# A Two-Helix Grip on Spore Coat Protein

The target is Spore coat protein, from Anaeromicrobium.

Target sequence: MKFHPYLSEKELLKDLLMSENQLSLSYTNSMTKSPSINLRQLLYECEKNVLQNQENIVNAMNKRGWNLSDQADYHYVLNVQDKYNSLLKDM

Starting binder: DEEEIDIATAYDQLRVVSRILQLAEFLGGIDEEEKEEIEELKELVKKFRKEGPDLEIVIKIANIAQRLLNILIYKLDEEDEEEEKKKKKKR

Modelled complex:
């Protein structure tokens, strides 16, 4: 089978957290580029949702003793961005 | 053009949706209410793909995804706690 059927619990939560981190950056960038106060307000609500999601995921990971390395975050983000660029190209 | 969410941010939101659906698959045996929200989420993603990244659609997607994430993390914690109780108490 070419597709991995599912990730482990740790891998899934870690990947989900990184996905939320990237999304937070994207909403922030969108707000700085938005010419409309109404659009910025709606994007801010979405960003608040992402921050709540990040907190929930981090709490779940901390409960299980899974740590995030501050030094590794930069390289991990670059790898995720490369994967997203591939997905956007396919879309 | 129009006051719309940028395409990169919209697709970052869909990546989060993909990870949440993988978490739902990991848990298996989800409740009827969750199934209804997952179906609504899938329909919104189809509408996004056909009509492009409309802000209203992305906001709906973000809200449903957040509710699902909270529920799925709660169920994941409950399942882990129940498993630990069985191991500790029975054996």
């Amino acid at each position: 089978m070419k597709f991995h059927p599912y990730l482990s619990e740790k891998e899934l939560l870690k990947d989900l957290l990184m996905s939320e981190n990237q999304l937070s950056l994207s909403y922030t960038n969108s707000m700085t580029k938005s010419p409309s106060i109404n659009l910025r307000q709606l994007l801010y609500e979405c960003e608040k949702n992402v921050l709540q999601n990040q907190e929930n995921i981090v709490n779940a990971m901390n409960k299980r003793g899974w740590n995030l390395s501050d030094q590794a975050d930069y390289h991990y983000v670059l790898n995720v961005q490369d994967k997203y660029n591939s997905l956007l190209k396919d879309m | 053009d129009e006051e719309e969410i940028d395409i990169a941010t919209a697709y970052d939101q869909l990546r989060v949706v993909s990870r949440i659906l993988q978490l739902a698959e990991f848990l298996g045996g989800i409740d009827e209410e969750e199934k209804e929200e997952i179906e609504e989420l899938k329909e919104l993603v189809k509408k996004f793909r056909k009509e492009g990244p409309d802000l209203e659609i992305v906001i709906k997607i973000a809200n449903i995804a957040q509710r699902l994430l909270n529920i799925l993390i709660y169920k994941l914690d409950e399942e882990d706690e129940e498993e630990e109780k069985k191991k500790k108490k029975k054996r």

Every structure and every outcome here is a computer model's prediction, and none has been tested at the bench.

## Helix 1 along the target's Leu16–Ser30 stretch, with helix 3 alongside

We begin with Ile20→Gln/Glu81→Asp. In the starting binder, Ile20 on helix 1 only grazes the target's Leu16, while Glu81 on helix 3 forms a salt bridge with the target's Lys63. In terms of binding, the pair is predicted to be neither a gain nor a loss relative to the current lead, which stays as it is. Gln20 now rests against Leu16, and Asp81 has no steady contact. Asp is one carbon shorter than Glu, which may be why the salt bridge goes.

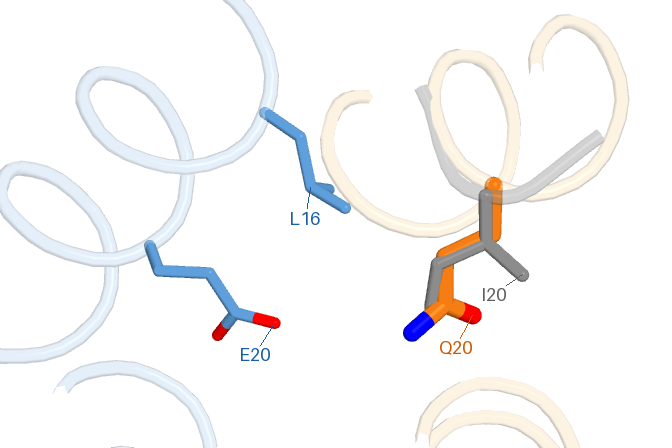
Close-up of Ile20→Gln near the target's Leu16 and Glu20, with the old side chain gray, the new one orange and the target blue. In every panel, a dashed line is a polar contact in that particular model; the text counts only contacts that most of the models share.

Next, Asp12→Ile/Gln66→Leu. The binder's Asp12 packs against the target's Gln22, Leu23 and Ser26 and hydrogen-bonds to Ser26. Gln66, on helix 3, hydrogen-bonds with Asn49, Gln52 and Asn53. Following this double mutation, the modelled complex shows impaired binding, and the lead stands. Ile12 keeps Gln22 and Leu23; Leu66 touches Asn49 and Gln52. Neither new side chain can hydrogen-bond, a likely cost among polar neighbors, though the two changes can't be separated.

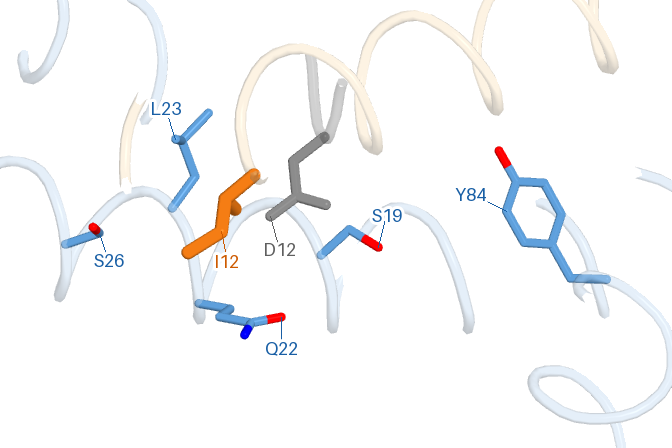
Close-up of Asp12→Ile beside the target's Gln22, Leu23 and Ser26.

Now Tyr11→Leu/Arg15→Ala, both on helix 1. Tyr11 has no steady target contact, and Arg15 merely brushes the target's Ser19. Tyr11→Leu/Arg15→Ala on the target: a probable wash, by prediction, so nothing carries forward. Leu11 still touches nothing, and Ala15 still brushes Ser19. The model also drops two salt bridges, binder Arg19 to target Asp15 and binder Glu81 to target Lys63. With so little contact at either mutated position, a small effect seems reasonable.

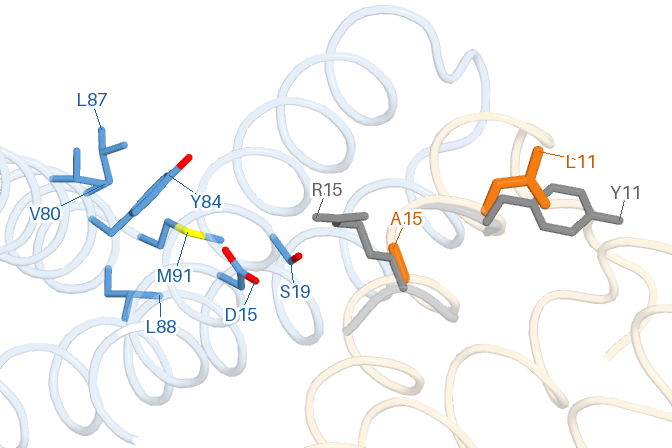
Close-up of Arg15→Ala and Tyr11→Leu, with the target's Asp15 and Ser19 among the residues drawn.

Back to position 12, with Asp12→Asn/Asp80→Asn. Asp12 has the contacts we have seen; Asp80, on helix 3, forms a salt bridge with the target's Arg64 but sits near the like-charged Glu9. With both mutations in place, the target is expected to be engaged as well as by the current lead, which we keep. Asn12 retains the hydrogen bond to Ser26. Asn80 packs on Arg64 and hydrogen-bonds to the backbone of Lys63. Asn has no charge to offer, but it remains polar, which may be enough here.

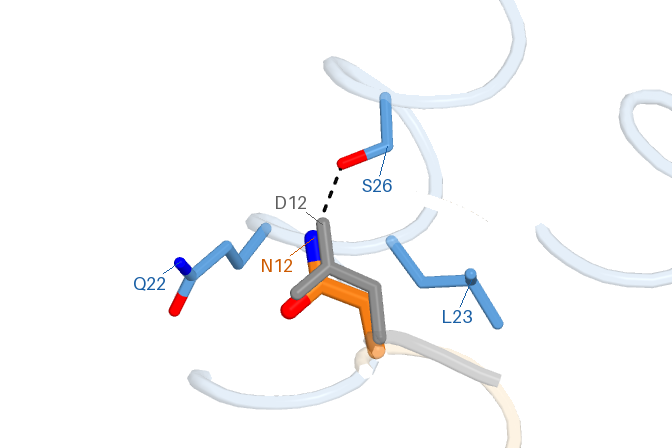
Close-up of Asp12→Asn beside the target's Gln22, Leu23 and Ser26.

Then Thr9→Val/Leu76→Gln. Thr9, near the start of helix 1, packs on the target's Ser26 and Tyr27 and hydrogen-bonds to Ser30 and to the backbone of Ser26. Leu76, on helix 3, packs on the target's Glu9. Introduced into the current lead, the pair is predicted to produce a large loss in binding, and it is dropped. Val9 keeps its packing but neither hydrogen bond; Gln76 still meets Glu9. Nearby, the binder's Asp6 also loses its hydrogen bond to Ser30. Val is close to Thr in size but lacks the hydroxyl, so that loss is a plausible cause, though Leu76→Gln may contribute.

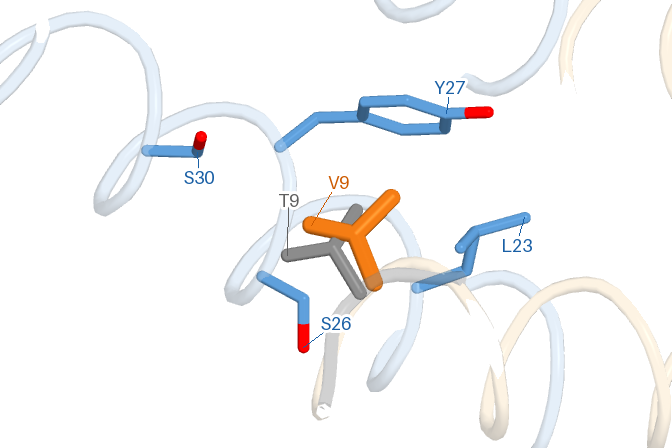
Close-up of Thr9→Val with the target's Leu23, Ser26, Tyr27 and Ser30.

Tyr11→Phe/Asn70→His returns to quiet position 11 and adds helix 3's Asn70, which hydrogen-bonds to the target's Asn56. If the binder undergoes these mutations, its complex with the target is predicted to form as readily, and the lead is unchanged. Phe11 makes no steady contact, and His70 only skims Asn56. The binder's Gln66 also gives up some hydrogen bonds. The contacts don't explain why these losses cost so little.

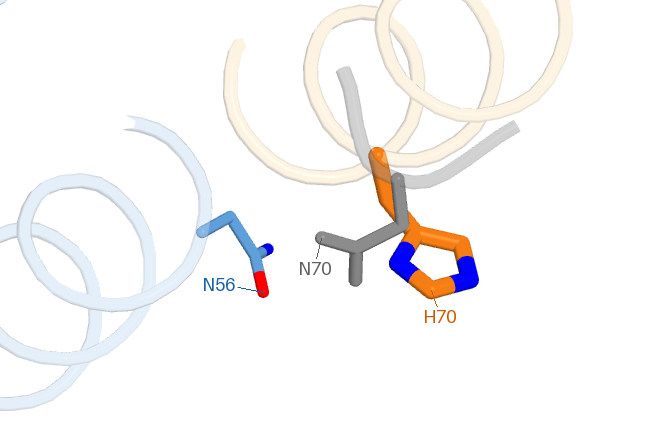
Close-up of Asn70→His near the target's Asn56.

## Helix 3 against the target's Leu39–Asn53 stretch

Along helix 3 we reach Val58→Ala/Ile59→Trp. Val58 grazes the target's Tyr27, and Ile59 packs on Leu42. In terms of binding, this double mutation is a predicted improvement over the current lead, and it becomes the new lead. Trp59 covers Leu42, Glu45 and Cys46, while Ala58 touches nothing steadily. Elsewhere, the binder's Ala62 gains a hydrogen bond from its backbone to Asn49. Trp's larger aromatic surface probably helps, though the pair arrives together.

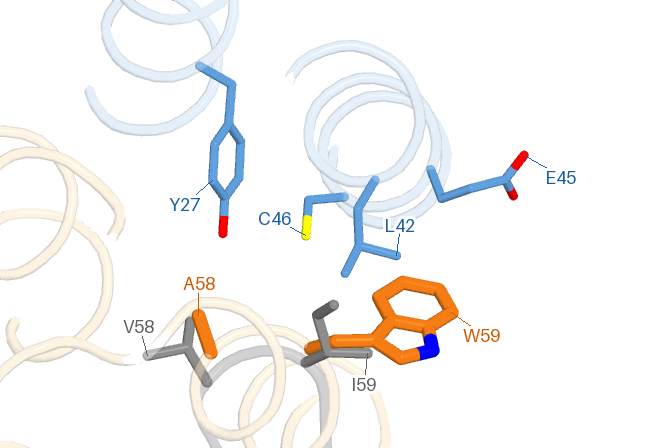
Close-up of Ile59→Trp and Val58→Ala with the target's Tyr27, Leu42, Glu45 and Cys46.

On that lead, we try Arg19→Lys/Trp59→Lys. Arg19, on helix 1, packs on the target's Asp15 and Leu16 and forms a salt bridge with Asp15; Trp59 has its three partners. Following the change, the modelled complex shows impaired binding, and the lead holds. Lys19 keeps every one of Arg19's contacts, whereas Lys59 keeps only Leu42. That points toward the lost aromatic surface at 59, without proving it.

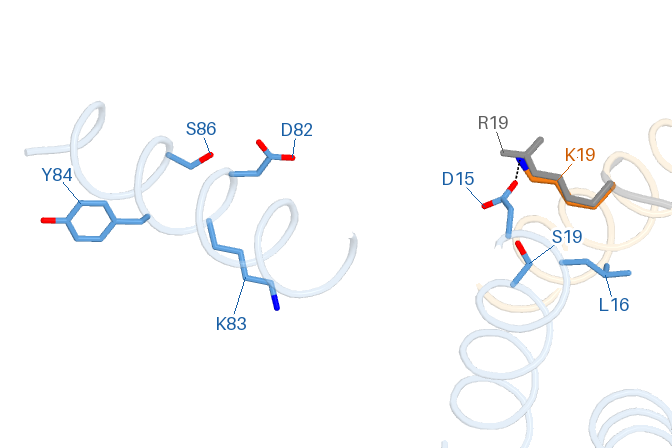
Close-up of Arg19→Lys with the target's Asp15, Leu16 and Ser19 among the residues drawn.

Leu55→Ala/Ala58→Val comes next. Leu55 packs on the target's Leu39 and Leu42, and Ala58 has no steady contact. Leu55→Ala/Ala58→Val on the target: a probable wash, the model suggests, and the lead stays. Ala55 reaches only Leu42, as its smaller size would suggest, and Val58 again grazes Tyr27. The binder's Glu3 loses hydrogen bonds to Asn38 and to the backbone of Leu39, yet the prediction barely registers it.

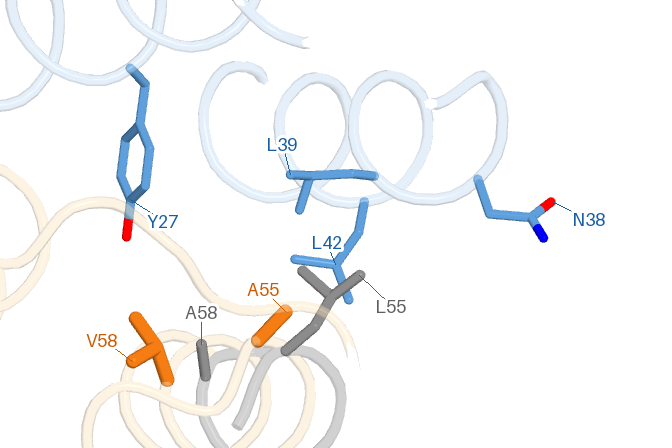
Close-up of Leu55→Ala and Ala58→Val with the target's Tyr27, Asn38, Leu39 and Leu42.

Trp59→Met/Gln66→Tyr changes two contact-rich positions. Trp59 packs on the target's Leu42, Glu45 and Cys46; Gln66 hydrogen-bonds with Asn49, Gln52 and Asn53. With both mutations in place, the target is predicted to be engaged worse than by the current lead, so they are not kept. Met59 holds Leu42 and Cys46 but not Glu45. Tyr66 packs on Asn49 and Gln52 without a hydrogen bond. Lost polar contacts at 66 and lost aromatic surface at 59 could each contribute.

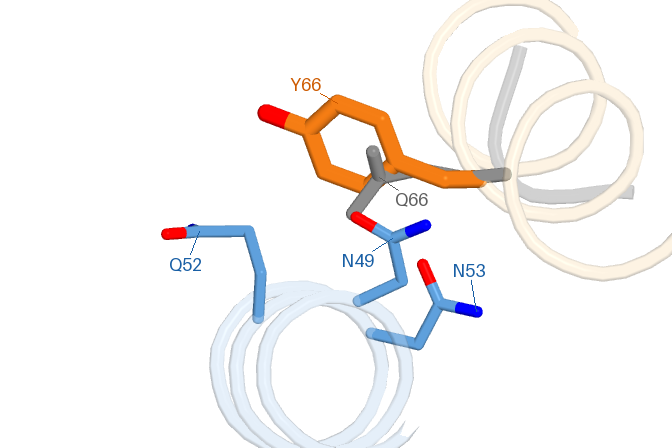
Close-up of Gln66→Tyr with the target's Asn49, Gln52 and Asn53.

## Helix 1 beside the target's Leu12–Leu23 stretch

On helix 1, consider Leu14→Lys/Val16→Ala. Leu14 has no steady target contact; Val16 packs on the target's Ser19, Glu20 and Leu23. Introduced into the current lead, the pair is predicted to produce no net change in binding, and the lead remains. Lys14 stays free of the target, and Ala16 only skims Val16's three partners. Ala is smaller, so thinner contact makes sense, and the model seems to tolerate it.

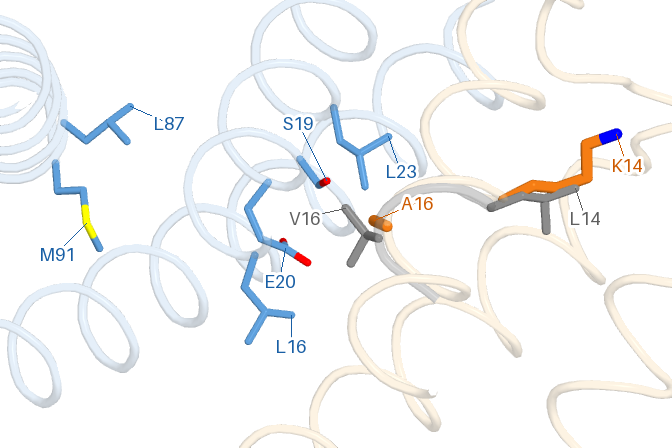
Close-up of Val16→Ala and Leu14→Lys with the target's Ser19, Glu20 and Leu23 among the residues drawn.

Ser18→Lys/Leu23→Asp sits further along the helix. Ser18 touches nothing steadily, and Leu23 lightly touches the target's Leu12 and Leu13. If the binder undergoes these mutations, its complex with the target is predicted to form much less readily, and the lead is kept. Lys18 gains no contact, while Asp23 sits against Leu12. A negative charge beside a greasy leucine is a likely problem, though Lys18 is not ruled out.

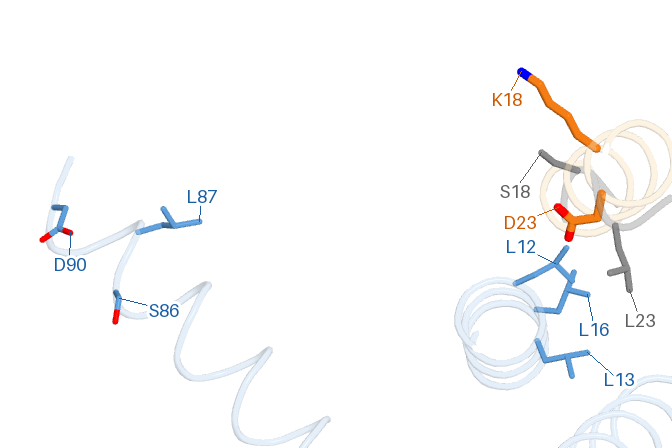
Close-up of Leu23→Asp and Ser18→Lys with the target's Leu12, Leu13 and Leu16 among the residues drawn.

## Between Cys46–Asn49 and Ser19–Ser26

Gln22→Lys/Ala62→Ser spans both helices. Gln22 grazes the target's Leu7 and Leu12, and Ala62 hydrogen-bonds to Asn49 through its backbone. In terms of binding, the pair is a predicted improvement over the current lead, and it is carried forward as the new one. Ser62 packs on Cys46 and hydrogen-bonds to Asn49; Lys22 just brushes Leu12. The binder's Asn63 also hydrogen-bonds to Asn49, while Gln66 no longer does. Ser's small polar side chain plausibly suits this spot, but Lys22 could share the credit.

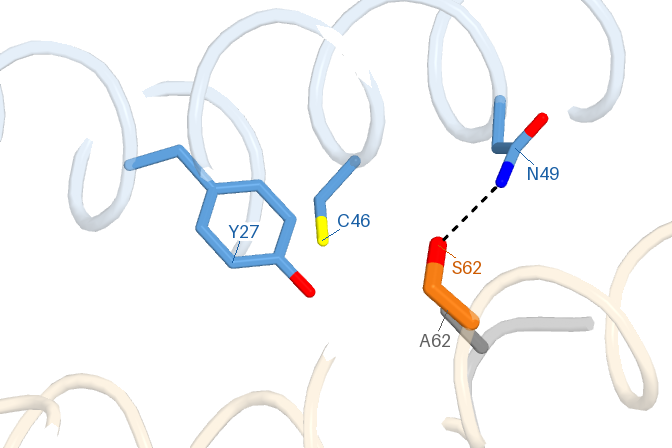
Close-up of Ala62→Ser with the target's Tyr27, Cys46 and Asn49.

With Asp12→Glu/Leu55→Met, both positions are familiar: Asp12 packs on the target's Leu23 and Ser26 and hydrogen-bonds to Ser26, and Leu55 packs on Leu39 and Leu42. Following the change, the modelled complex shows unchanged binding, and the lead stands. Glu12 contacts Gln22 and Leu23 but loses Ser26; Met55 adds Leu43. Each swap preserves the general character, charged for charged and greasy for greasy, which may be why little changes.

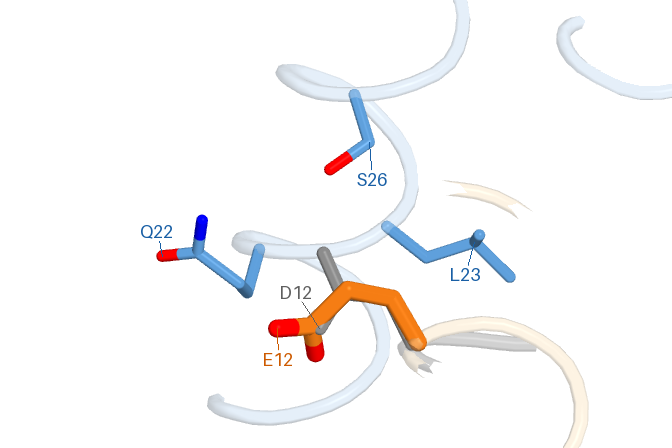
Close-up of Asp12→Glu with the target's Gln22, Leu23 and Ser26.

Leu55→Lys/Glu79→Lys tests position 55 with a charge. Leu55 packs on the target's Leu39 and Leu42, and Glu79 has no steady contact. Leu55→Lys/Glu79→Lys on the target: a probable wash, again by prediction, with the lead retained. Lys55 still packs on both leucines, perhaps through its long carbon chain, and Lys79 touches nothing steadily.

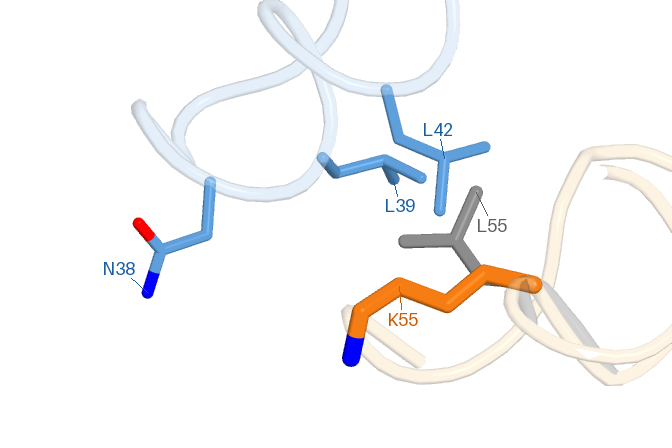
Close-up of Leu55→Lys with the target's Asn38, Leu39 and Leu42.

Finally, Ala8→Pro/Val16→Met. Ala8 brushes the target's Ser26, and Val16 packs on Ser19, Glu20 and Leu23. With both in place, the target is expected to be engaged as well as by the current lead, which we keep. Pro8 still brushes Ser26; Met16 keeps Glu20 and Leu23 but not Ser19. Both are hydrophobic, so the exchange is mild.

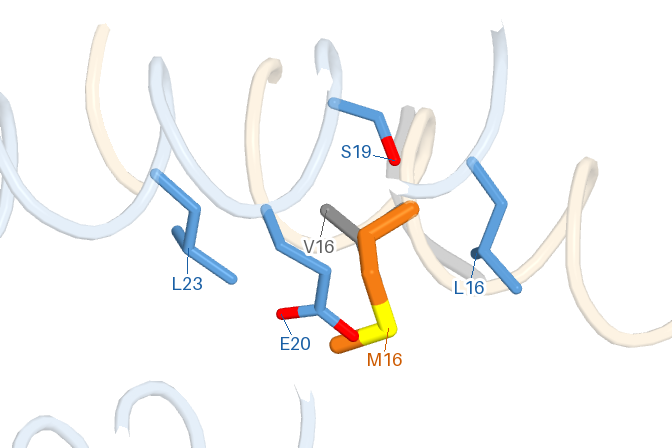
Close-up of Val16→Met with the target's Leu16, Ser19, Glu20 and Leu23.

The best design is therefore the lead carrying Val58→Ala, Ile59→Trp, Gln22→Lys and Ala62→Ser, with a large predicted gain over the starting binder.

Final binder: DEEEIDIATAYDQLRVVSRILKLAEFLGGIDEEEKEEIEELKELVKKFRKEGPDLEIAWKISNIAQRLLNILIYKLDEEDEEEEKKKKKKR

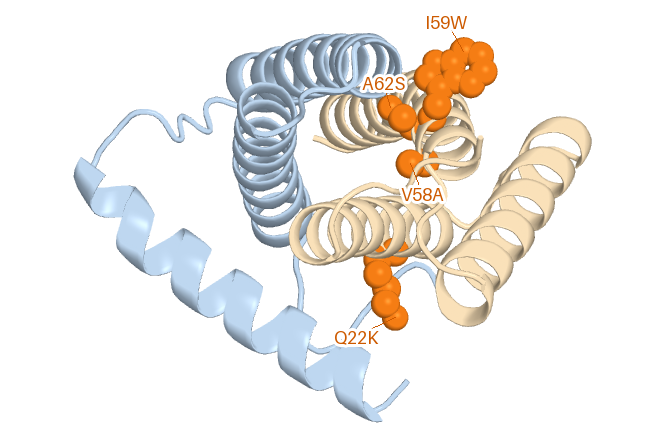
The whole final complex, with the target pale blue, the binder pale orange and the side chains that differ from the start shown as orange spheres.

## What this target wants from a binder

The predictions favor a broad aromatic at binder position 59, over the target's Leu42 and Cys46: Trp arrives with a gain, and Lys and Met both appear in losing pairs. They favor Gln at 66, facing Asn49, Gln52 and Asn53, since Leu and Tyr also appear only in losing pairs. Small, polar Ser at 62 looks promising beside Cys46 and Asn49. On helix 1, Thr9 seems worth keeping for its hydrogen bonds around Ser26 and Ser30, and a negative charge at 23, near Leu12, is best avoided. All of these lessons come from paired mutations, so each keeps some doubt.

Other positions look forgiving. Position 55 accepts Ala, Met or Lys over Leu39 and Leu42; position 16 accepts Ala or Met; position 12 accepts Asn or Glu, while Ile appears only in a losing pair. Position 11, which lacks steady contact, accepts Leu or Phe. At 19, Lys preserves the salt bridge to Asp15, though its own effect is never isolated. The overall preference is for greasy or aromatic surface over the target's leucines, and hydrogen-bonding side chains where its Asn, Gln and Ser residues line the interface.